# Design review of a nanobody against Yersinia pestis YPDSF_1971

The starting design was a 122-residue nanobody (VHH) that sat with all three CDRs against helices and loops of the UPF0304 protein YPDSF_1971 from Yersinia pestis. All structures and binding effects described here were predicted by computation, and none was measured.

Target sequence: MDMTNAQRLILSNQYKMMTMLDPENAERYRRQQTIVERGFGLQMRELDRDFGEMSEDTCRTIINIMEMHHALQVSWGNLKEKQDLDERRISFLGFDAATESRYLSYVRFMVNTEGRYTHFDSGTHGFNSQTPMWDKYQRMLAIWQSCPRQYHLSAVEISQIINA

Starting nanobody: QVQLVESGGGLVQPGGSLRLSCAASGFKIRDYPMTWVRQAPGKGPEWIADIGLFGYSRRDDSTKGRFTISRDNAKNTLYLQMTSLKPEDTALYYCTALGVDKKKKNKAKEYRGPGTQVTVSS

Co-folded model of the target and the binder:
């Protein structure tokens, strides 16, 4: 982590303030203050590991994927004849924790922190699909976005989307 | 108790504008896809527009460019802005919300308001 001396001064003052505001955790704040003031390189890297980035476009894509699954579920529930479609085939499986962990983290943030899409069943492993899903979801989105009535999908349209 | 109540209809001259509102109570619209539908006398229901949770929307081509769907989650209200109104737009306008029944997931719940009348006439 590259920090200017001005940034290090700001963090040092903030840790000092947190010691006063949250004395129960004072030992932790004093440790962090020492690290930032002395610039201990190994411990500075530990501060870095909790930061990441996700582009606006990626966030919007994940939201569109979740919205598509919501649309599949309401459309499926509205069908007169469900044919061979069942609830499991239209469920949002999430993303693979092993290879798609940052997408999964965003899904959990949207559901658990933002309180969005809370009707989705997270299962035992909290939206861990256990298989990579990104490419399949992209193919599904392409079909869904071409549908004329995206929240009143036919059984044929639902089948085309989930089999993409 | 879940309720949708439309307002803002009335008599308007051709070329005029109206903004319809659909106020929800008993649930938060932020978590529901919402729809505007109209029904003219002697005709079946006609879909106008859908809007998703984060502003994704689709409109019917027949009202292209004249009608805009929007939502205000803080006011728990759906809107339809109508411009360049024509006599053919005369209809009962109503909103719907689409939900999944938590206990009967093989059945969608669609909530519908009673509608507001729009009459476009000289």
């Amino acid at each position: 982590m590259d920090m200017t001396n001005a940034q290090r001064l700001i963090l040092s003052n903030q840790y000092k303030m947190m010691t006063m505001l949250d004395p129960e955790n004072a030992e932790r704040y004093r440790r962090q203050q020492t690290i930032v003031e002395r610039g201990f390189g190994l411990q500075m890297r530990e501060l870095d590991r909790d930061f990441g980035e996700m582009s606006e476009d990626t966030c919007r894509t994940i939201i569109n994927i979740m919205e598509m699954h919501h649309a599949l579920q309401v459309s499926w529930g509205n069908l007169k004849e469900k044919q061979d479609l069942d609830e499991r085939r239209i469920s949002f499986l999430g993303f693979d924790a092993a290879t798609e962990s940052r997408y999964l983290s965003y899904v959990r943030f949207m559901v658990n922190t933002e309180g969005r899409y809370t009707h989705f069943d997270s299962g035992t492993h909290g939206f861990n699909s256990q298989t990579p899903m990104w490419d399949k979801y992209q193919r599904m989105l392409a079909i869904w976005q071409s549908c004329p009535r995206q929240y009143h999908l036919s059984a044929v349209e639902i089948s085309q989307i989930i089999n993409a | 108790q879940v309720q949708l109540v439309e307002s803002g209809g009335g008599l308007v001259q051709p070329g005029g504008s109206l903004r319809l509102s659909c106020a929800a109570s008993g649930f938060k619209i932020r978590d529901y896809p919402m729809t505007w539908v109209r029904q003219a006398p002697g005709k079946g229901p006609e879909w106008i527009a859908d809007i998703g949770l984060f502003g994704y929307s689709r409109r019917d081509d027949s009202t292209k460019g004249r009608f805009t769907i929007s939502r205000d989650n803080a006011k728990n209200t759906l809107y339809l802005q109508m411009t360049s109104l024509k006599p053919e737009d005369t209809a009962l306008y109503y909103c719907t919300a689409l939900g999944v029944d938590k206990k009967k997931k093989n059945k969608a719940k669609e909530y519908r308001g009673p509608g507001t009348q729009v009459t476009v006439s000289s």

Residues are numbered sequentially along each chain, not by an antibody scheme. In CDR1, Arg30 hydrogen-bonded to target Glu114 and Arg116, Asp31 formed a salt bridge with that arginine, and Pro33 rested on target His70 and Tyr151. In CDR2, Leu53 met target Glu67 and Tyr117, Phe54 lay among target Ile63, Met110, Arg116 and Tyr117, and Tyr56 reached target Trp144 and Gln150. CDR3 placed Leu98, Val100 and Ala108 along the target helix spanning Gln73 to Asn78.

## Round 1: Arg30→Tyr/Gly99→Val/Asn106→Gly/Ala108→Thr

Predicted affinity was lower than for the starting design. Tyr30 lost the arginine's bonds to target Glu114 and Arg116, and Val99 found no lasting partner. Gly106 only grazed target Trp76 and Lys82, which the asparagine had engaged, while Thr108 kept the backbone bond to target Gly77.

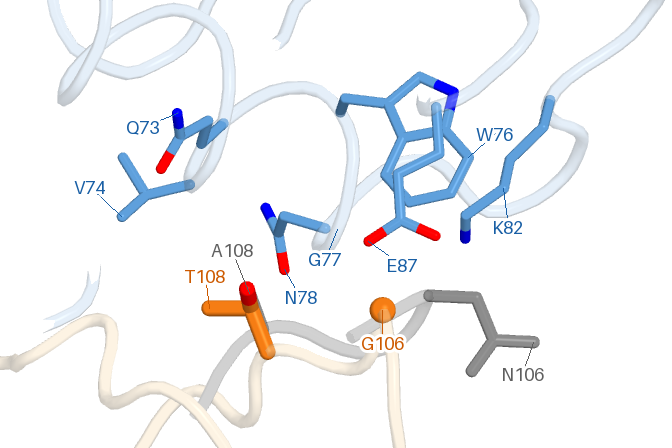
Ala108→Thr and Asn106→Gly near target Trp76, Gly77 and Lys82, with old side chains gray, new ones orange and target residues blue. Each close-up shows one of several predicted models, with close polar atoms joined by dashes; some don't hold up in repeat predictions, and the text doesn't count them.

## Round 2: Arg30→Tyr/Pro33→Thr/Gly99→Trp/Ala108→Thr

These substitutions also lowered predicted affinity, so the starting design remained the current lead. Thr33 and Thr108 added hydrogen bonds to target His70 and Asn78, respectively. However, Tyr30 again lacked the bond to target Glu114, and the large Trp99 ring made no stable contact. The new polar bonds apparently did not offset the other changes.

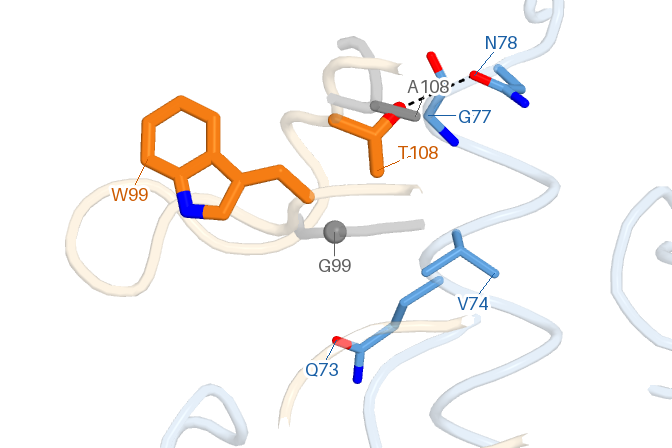
Ala108→Thr and Gly99→Trp with target Gln73, Val74, Gly77 and Asn78.

## Round 3: Pro33→Tyr/Leu53→Asn/Tyr56→Asn/Lys107→Leu

This variant had far lower predicted affinity. It could not be placed reliably on the target, so only the old contacts offered clues. Asparagines replaced two side chains that had packed against target Tyr117 and Trp144, and Tyr33 may have been too bulky for the space beside target His70 and Tyr151.

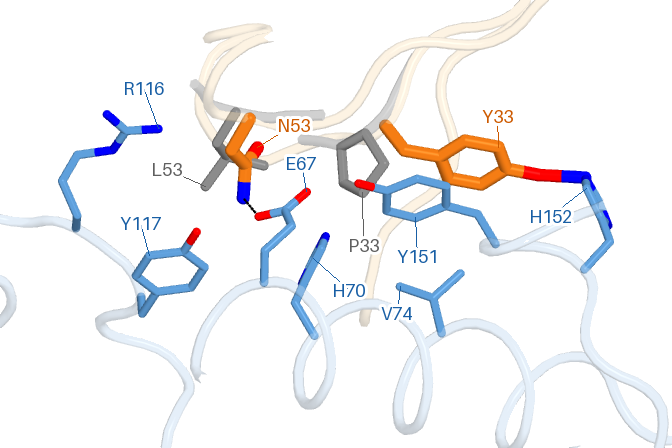
Leu53→Asn and Pro33→Tyr with target Glu67, His70, Tyr117 and Tyr151.

## Round 4: Pro33→Ala/Ala108→Val

Predicted affinity was higher with this pair, and the variant became the current lead. Ala33 still touched target Tyr151 but no longer His70. Val108 gave up the backbone bond to target Gly77 while extending its packing to Val74, a plausible hydrophobic gain. Elsewhere, binder Arg58 bonded to the backbone of target Cys147, although the Asp31 salt bridge to target Arg116 disappeared.

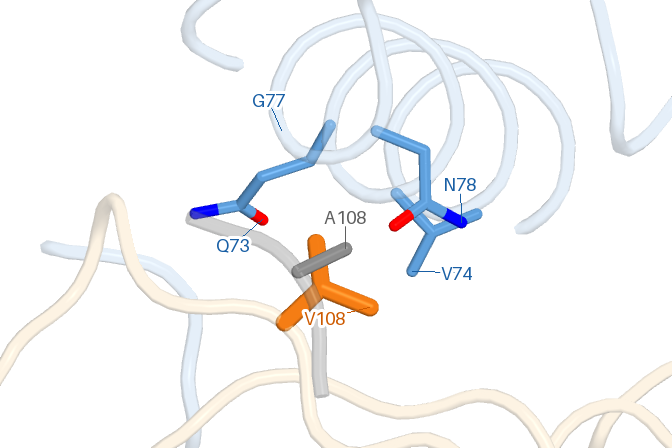
Ala108→Val beside target Val74, Gly77 and Asn78.

## Round 5: Tyr56→Arg/Arg58→Lys/Leu98→Ile

The three substitutions raised predicted affinity and were carried forward. Like the tyrosine, Arg56 lay against target Trp144 and bonded to Gln150, roles suited to a flat, cationic group that donates hydrogen bonds. Lys58 kept a bond to the backbone of target Gln145, and Ile98 stayed on target Val74. Binder Asp31 regained its salt bridge, and Asp50 gained a bond to target Gln150. No single substitution could be credited.

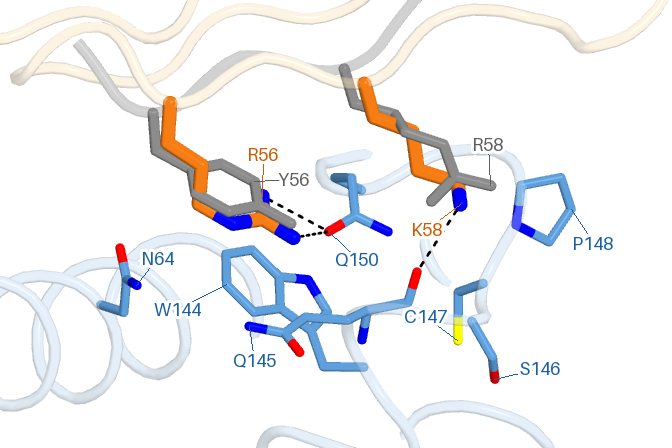
Arg58→Lys and Tyr56→Arg near target Trp144, Gln145, Pro148 and Gln150.

## Round 6: Phe54→Gln/Lys58→Ile/Asn106→Ser

Predicted affinity fell far below that of the current lead. Gln54 bonded to target Asn64 and Tyr117 but lost the ring's packing against Met110, Arg116 and Tyr117. Ile58 could not donate the lysine's bond to target Gln145, and binder Arg30 lost its bonds too. Polar contacts at position 54 were probably a poor exchange for hydrophobic burial.

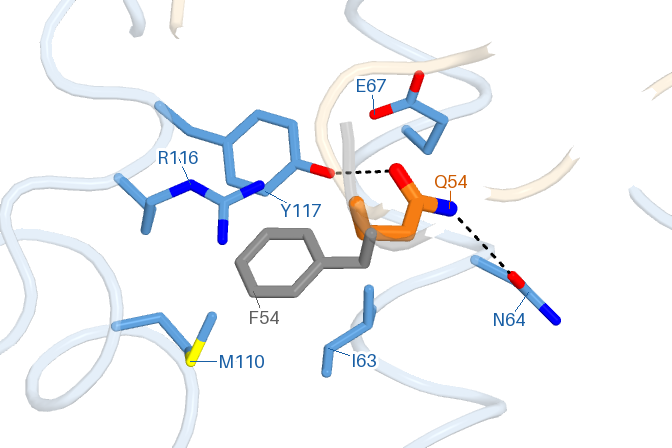
Phe54→Gln among target Ile63, Asn64, Met110 and Tyr117.

## Round 7: Asn106→Lys/Lys107→Thr

The pair left predicted affinity about the same and was not kept. Lys106 formed a salt bridge with target Glu87, where the asparagine had only skimmed the surface, and position 107 stayed out of contact. Binder Asp31 lost its salt bridge, perhaps cancelling the gain.

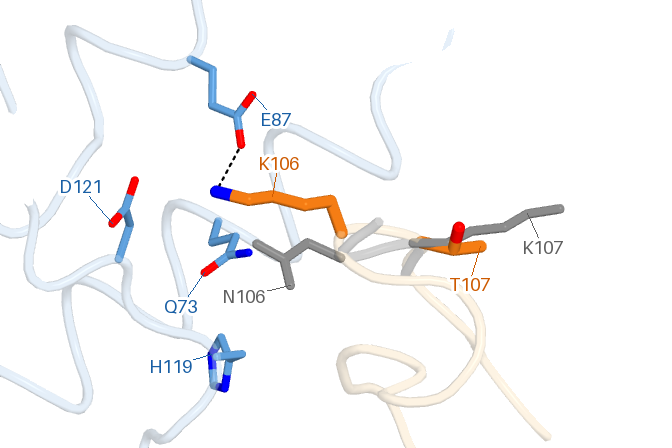
Asn106→Lys and Lys107→Thr with target Gln73, Glu87 and His119.

## Round 8: Arg30→Gln/Gly99→Phe/Val100→Tyr

The result was a much lower predicted affinity. Of the arginine's contacts, Gln30 retained only the backbone bond to target Arg116. Phe99 had no steady partner, although Tyr100 added a bond to target Gln73 and packing against Val74. As in rounds 1 and 2, Arg30 and Gly99 changed together, so their effects could not be separated.

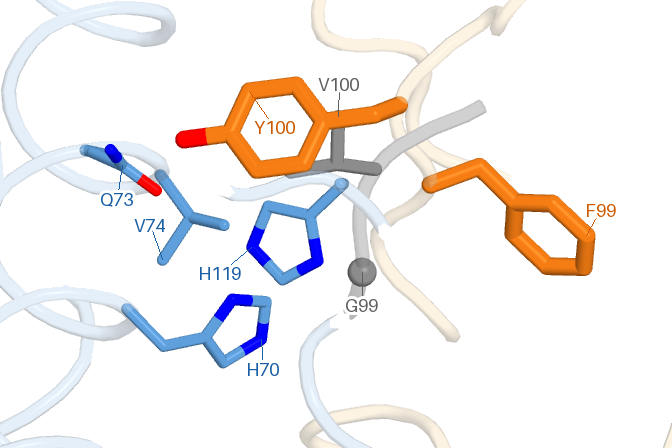
Val100→Tyr and Gly99→Phe near target His70, Gln73, Val74 and His119.

## Round 9: Ser57→Ile/Lys104→Asp

Predicted affinity was essentially unchanged, and the current lead stood. Neither position held a stable contact before or after, which may explain why even a charge reversal was tolerated.

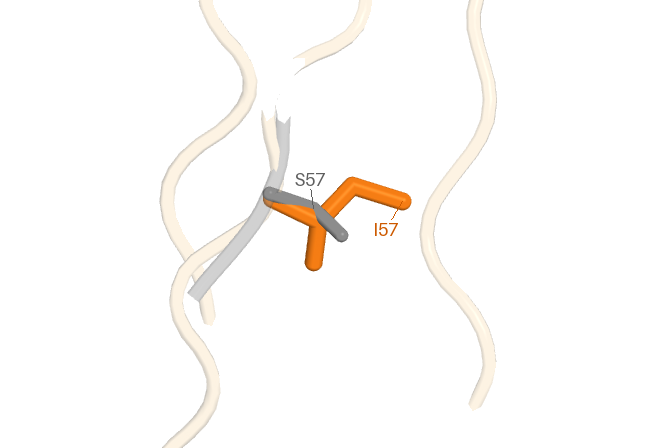
Ser57→Ile, with no target residue near enough to be drawn.

## Round 10: Ala33→Pro/Arg56→Tyr/Ile98→Leu/Asn106→Ser

Restoring three starting residues alongside Ser106 gave lower predicted affinity. The local contacts did not explain this: Pro33 and Ser106 touched more of the target, while Tyr56 and Leu98 kept the same partners. Losses elsewhere may have mattered, including the bonds from binder Arg30 to target Glu114 and from binder Asp50 to target Gln150.

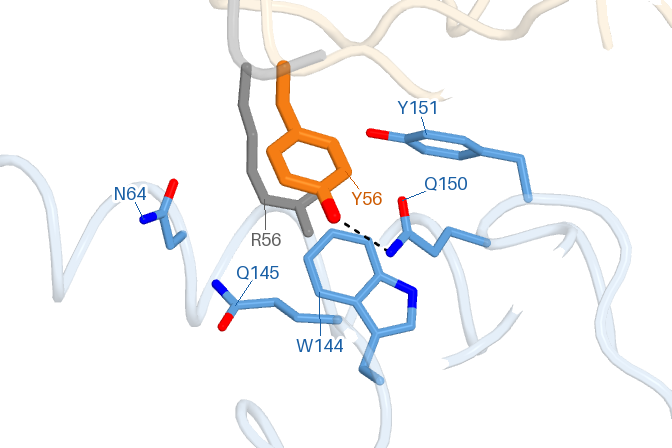
Arg56→Tyr beside target Trp144, Gln145 and Gln150.

## Round 11: Phe54→Met/Lys102→Pro/Lys103→Asp/Lys104→Asp

This set made no appreciable difference to predicted affinity and was not adopted. Met54 covered the same four target residues as phenylalanine, suggesting that a ring was unnecessary. Pro102 lost the lysine's contact with target His119, and positions 103 and 104 remained uninvolved.

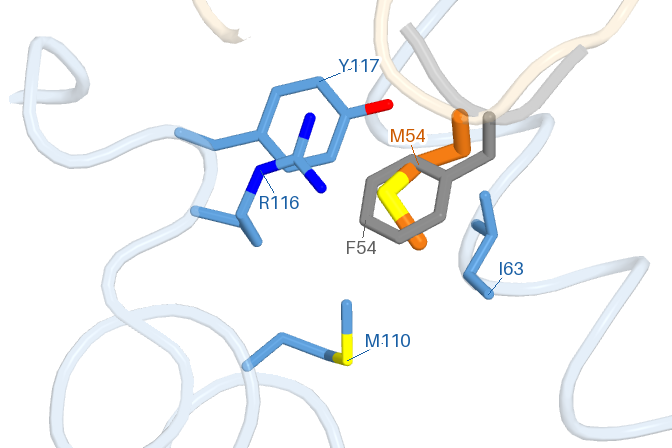
Phe54→Met among target Ile63, Met110, Arg116 and Tyr117.

## Round 12: Ala33→Val/Phe54→Tyr/Lys109→Leu

Here predicted affinity was lower. Val33 touched target Tyr151 as alanine had, and position 109 stayed off the interface. Tyr54 lost the packing against target Tyr117, possibly because its hydroxyl fitted poorly in this largely nonpolar patch.

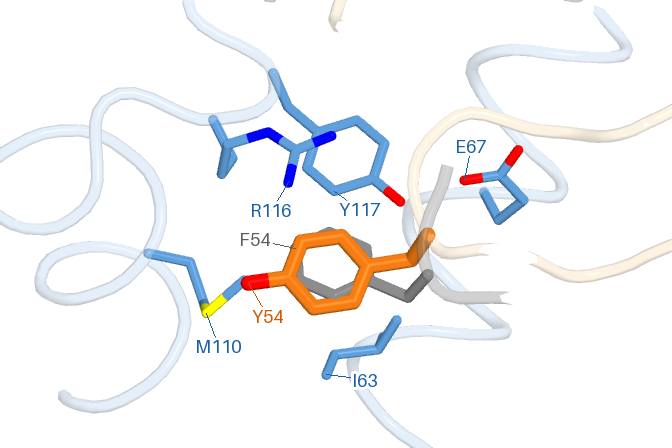
Phe54→Tyr with target Ile63, Glu67, Met110 and Tyr117.

## Round 13: Phe54→Met/Ser57→Ile/Lys104→Asp/Asn106→Lys

Together these substitutions gave higher predicted affinity, and all four entered the current lead. Met54 preserved the phenylalanine's packing and added a backbone bond to target Arg60. Lys106 both lay against target Glu87 and formed a salt bridge with it, while Ile57 and Asp104 made no lasting contact. Binder Leu53 and Ile98 also gained contacts with target His70. Each substitution had already appeared in a neutral round, so the benefit seemed to depend on the combination.

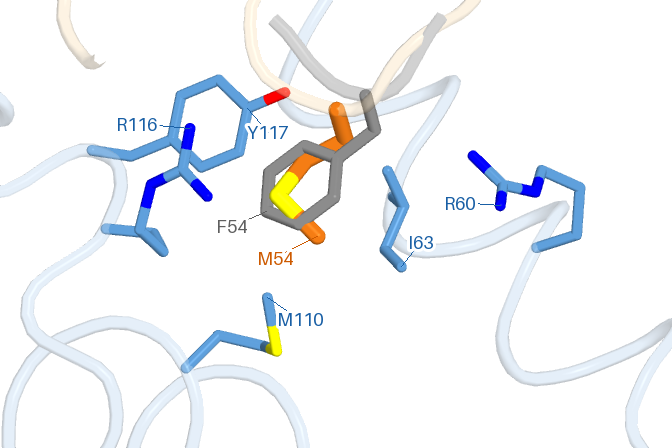
Phe54→Met with target Arg60, Ile63, Met110, Arg116 and Tyr117.

## Round 14: Lys28→Thr/Tyr32→Phe/Met54→Leu/Lys106→Ser

Predicted affinity held roughly level, and the current lead was retained. Positions 28 and 32 remained out of contact. Leu54 packed like methionine but lacked the bond to target Arg60, and Ser106 lost the bridge to target Glu87. Binder Asp31 recovered its own salt bridge, which may have compensated.

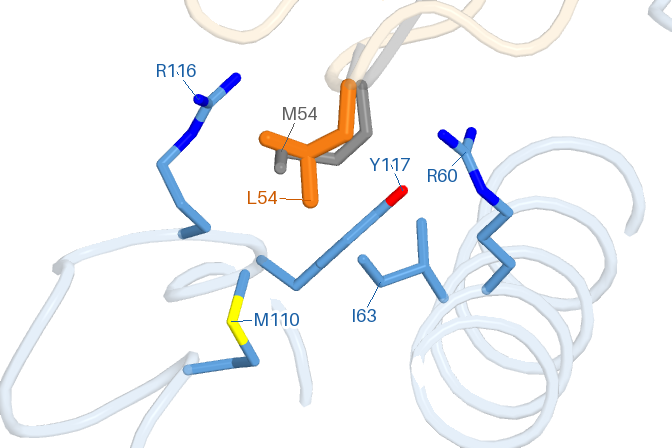
Met54→Leu among target Arg60, Ile63, Met110 and Tyr117.

## Round 15: Arg30→Lys/Ala33→Ser

This conservative pair produced slightly lower predicted affinity. Lys30 kept the bond to the backbone of target Gly115 but lost the one to Glu114 and the packing against Arg116. Ser33 added a bond to target His70. Arginine's broader head group may span the two backbone sites better than lysine's single amine.

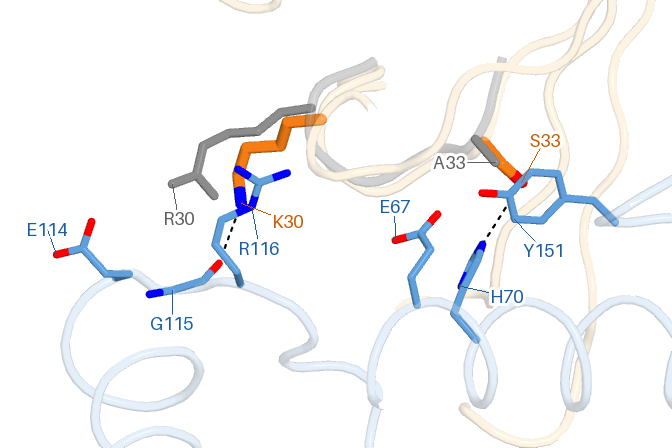
Arg30→Lys and Ala33→Ser with target His70, Glu114, Gly115, Arg116 and Tyr151.

## Round 16: Met54→Phe/Ile98→Leu

Returning both positions to their starting residues lowered predicted affinity. Each kept all its contacts, leaving no direct explanation. Subtle differences in shape may have shifted the binder, since its Arg30, Lys105 and Glu110 lost bonds to target Gly115, Thr118 and His152, respectively.

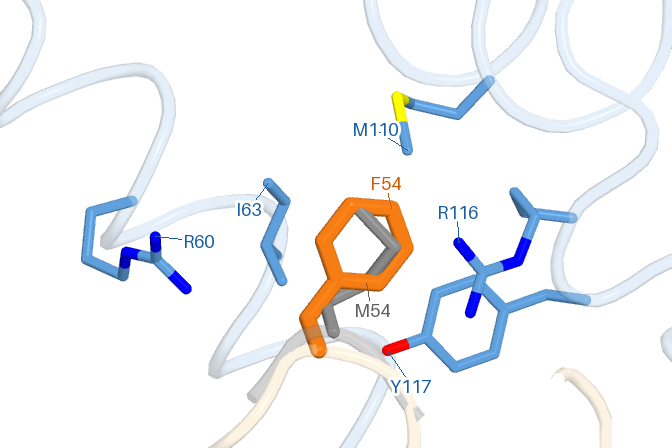
Met54→Phe beside target Arg60, Ile63, Met110 and Tyr117.

## The final lead and what the predictions favor

The best design came from round 13, with far higher predicted affinity than the start and a confidently modelled interface. It carried Pro33→Ala/Phe54→Met/Tyr56→Arg/Ser57→Ile/Arg58→Lys/Leu98→Ile/Lys104→Asp/Asn106→Lys/Ala108→Val.

Final nanobody: QVQLVESGGGLVQPGGSLRLSCAASGFKIRDYAMTWVRQAPGKGPEWIADIGLMGRIKRDDSTKGRFTISRDNAKNTLYLQMTSLKPEDTALYYCTAIGVDKKDKKKVKEYRGPGTQVTVSS

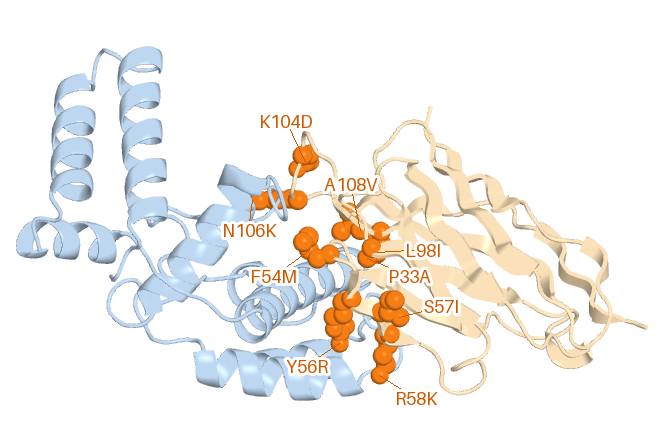
The whole final complex, with the target pale blue, the binder pale orange and side chains that differ from the start as orange spheres.

The predictions favor a hydrophobic core ringed by hydrogen bonds, although no substitution was tested alone. Binder Leu53 and a nonpolar residue at 54, either methionine or leucine, cover the patch around target Ile63, Met110 and Tyr117. The β-branched Ile98 and Val108 suit target Val74, and a small Ala33 fits against target Tyr151.

Around that core, they favor long hydrogen-bond donors: Arg30 for the backbone of target Glu114 and Gly115, and Arg56 and Lys58 for the target stretch from Trp144 to Gln150. The salt bridges from binder Asp31 and Lys106 appear individually dispensable, and positions 57 and 102 to 104 seem tolerant.

The changes to avoid are those that accompanied lower predicted affinity: replacing Arg30, enlarging Gly99, putting anything larger than alanine at 33, returning to leucine at 98, or bringing polar groups into positions 53 and 54.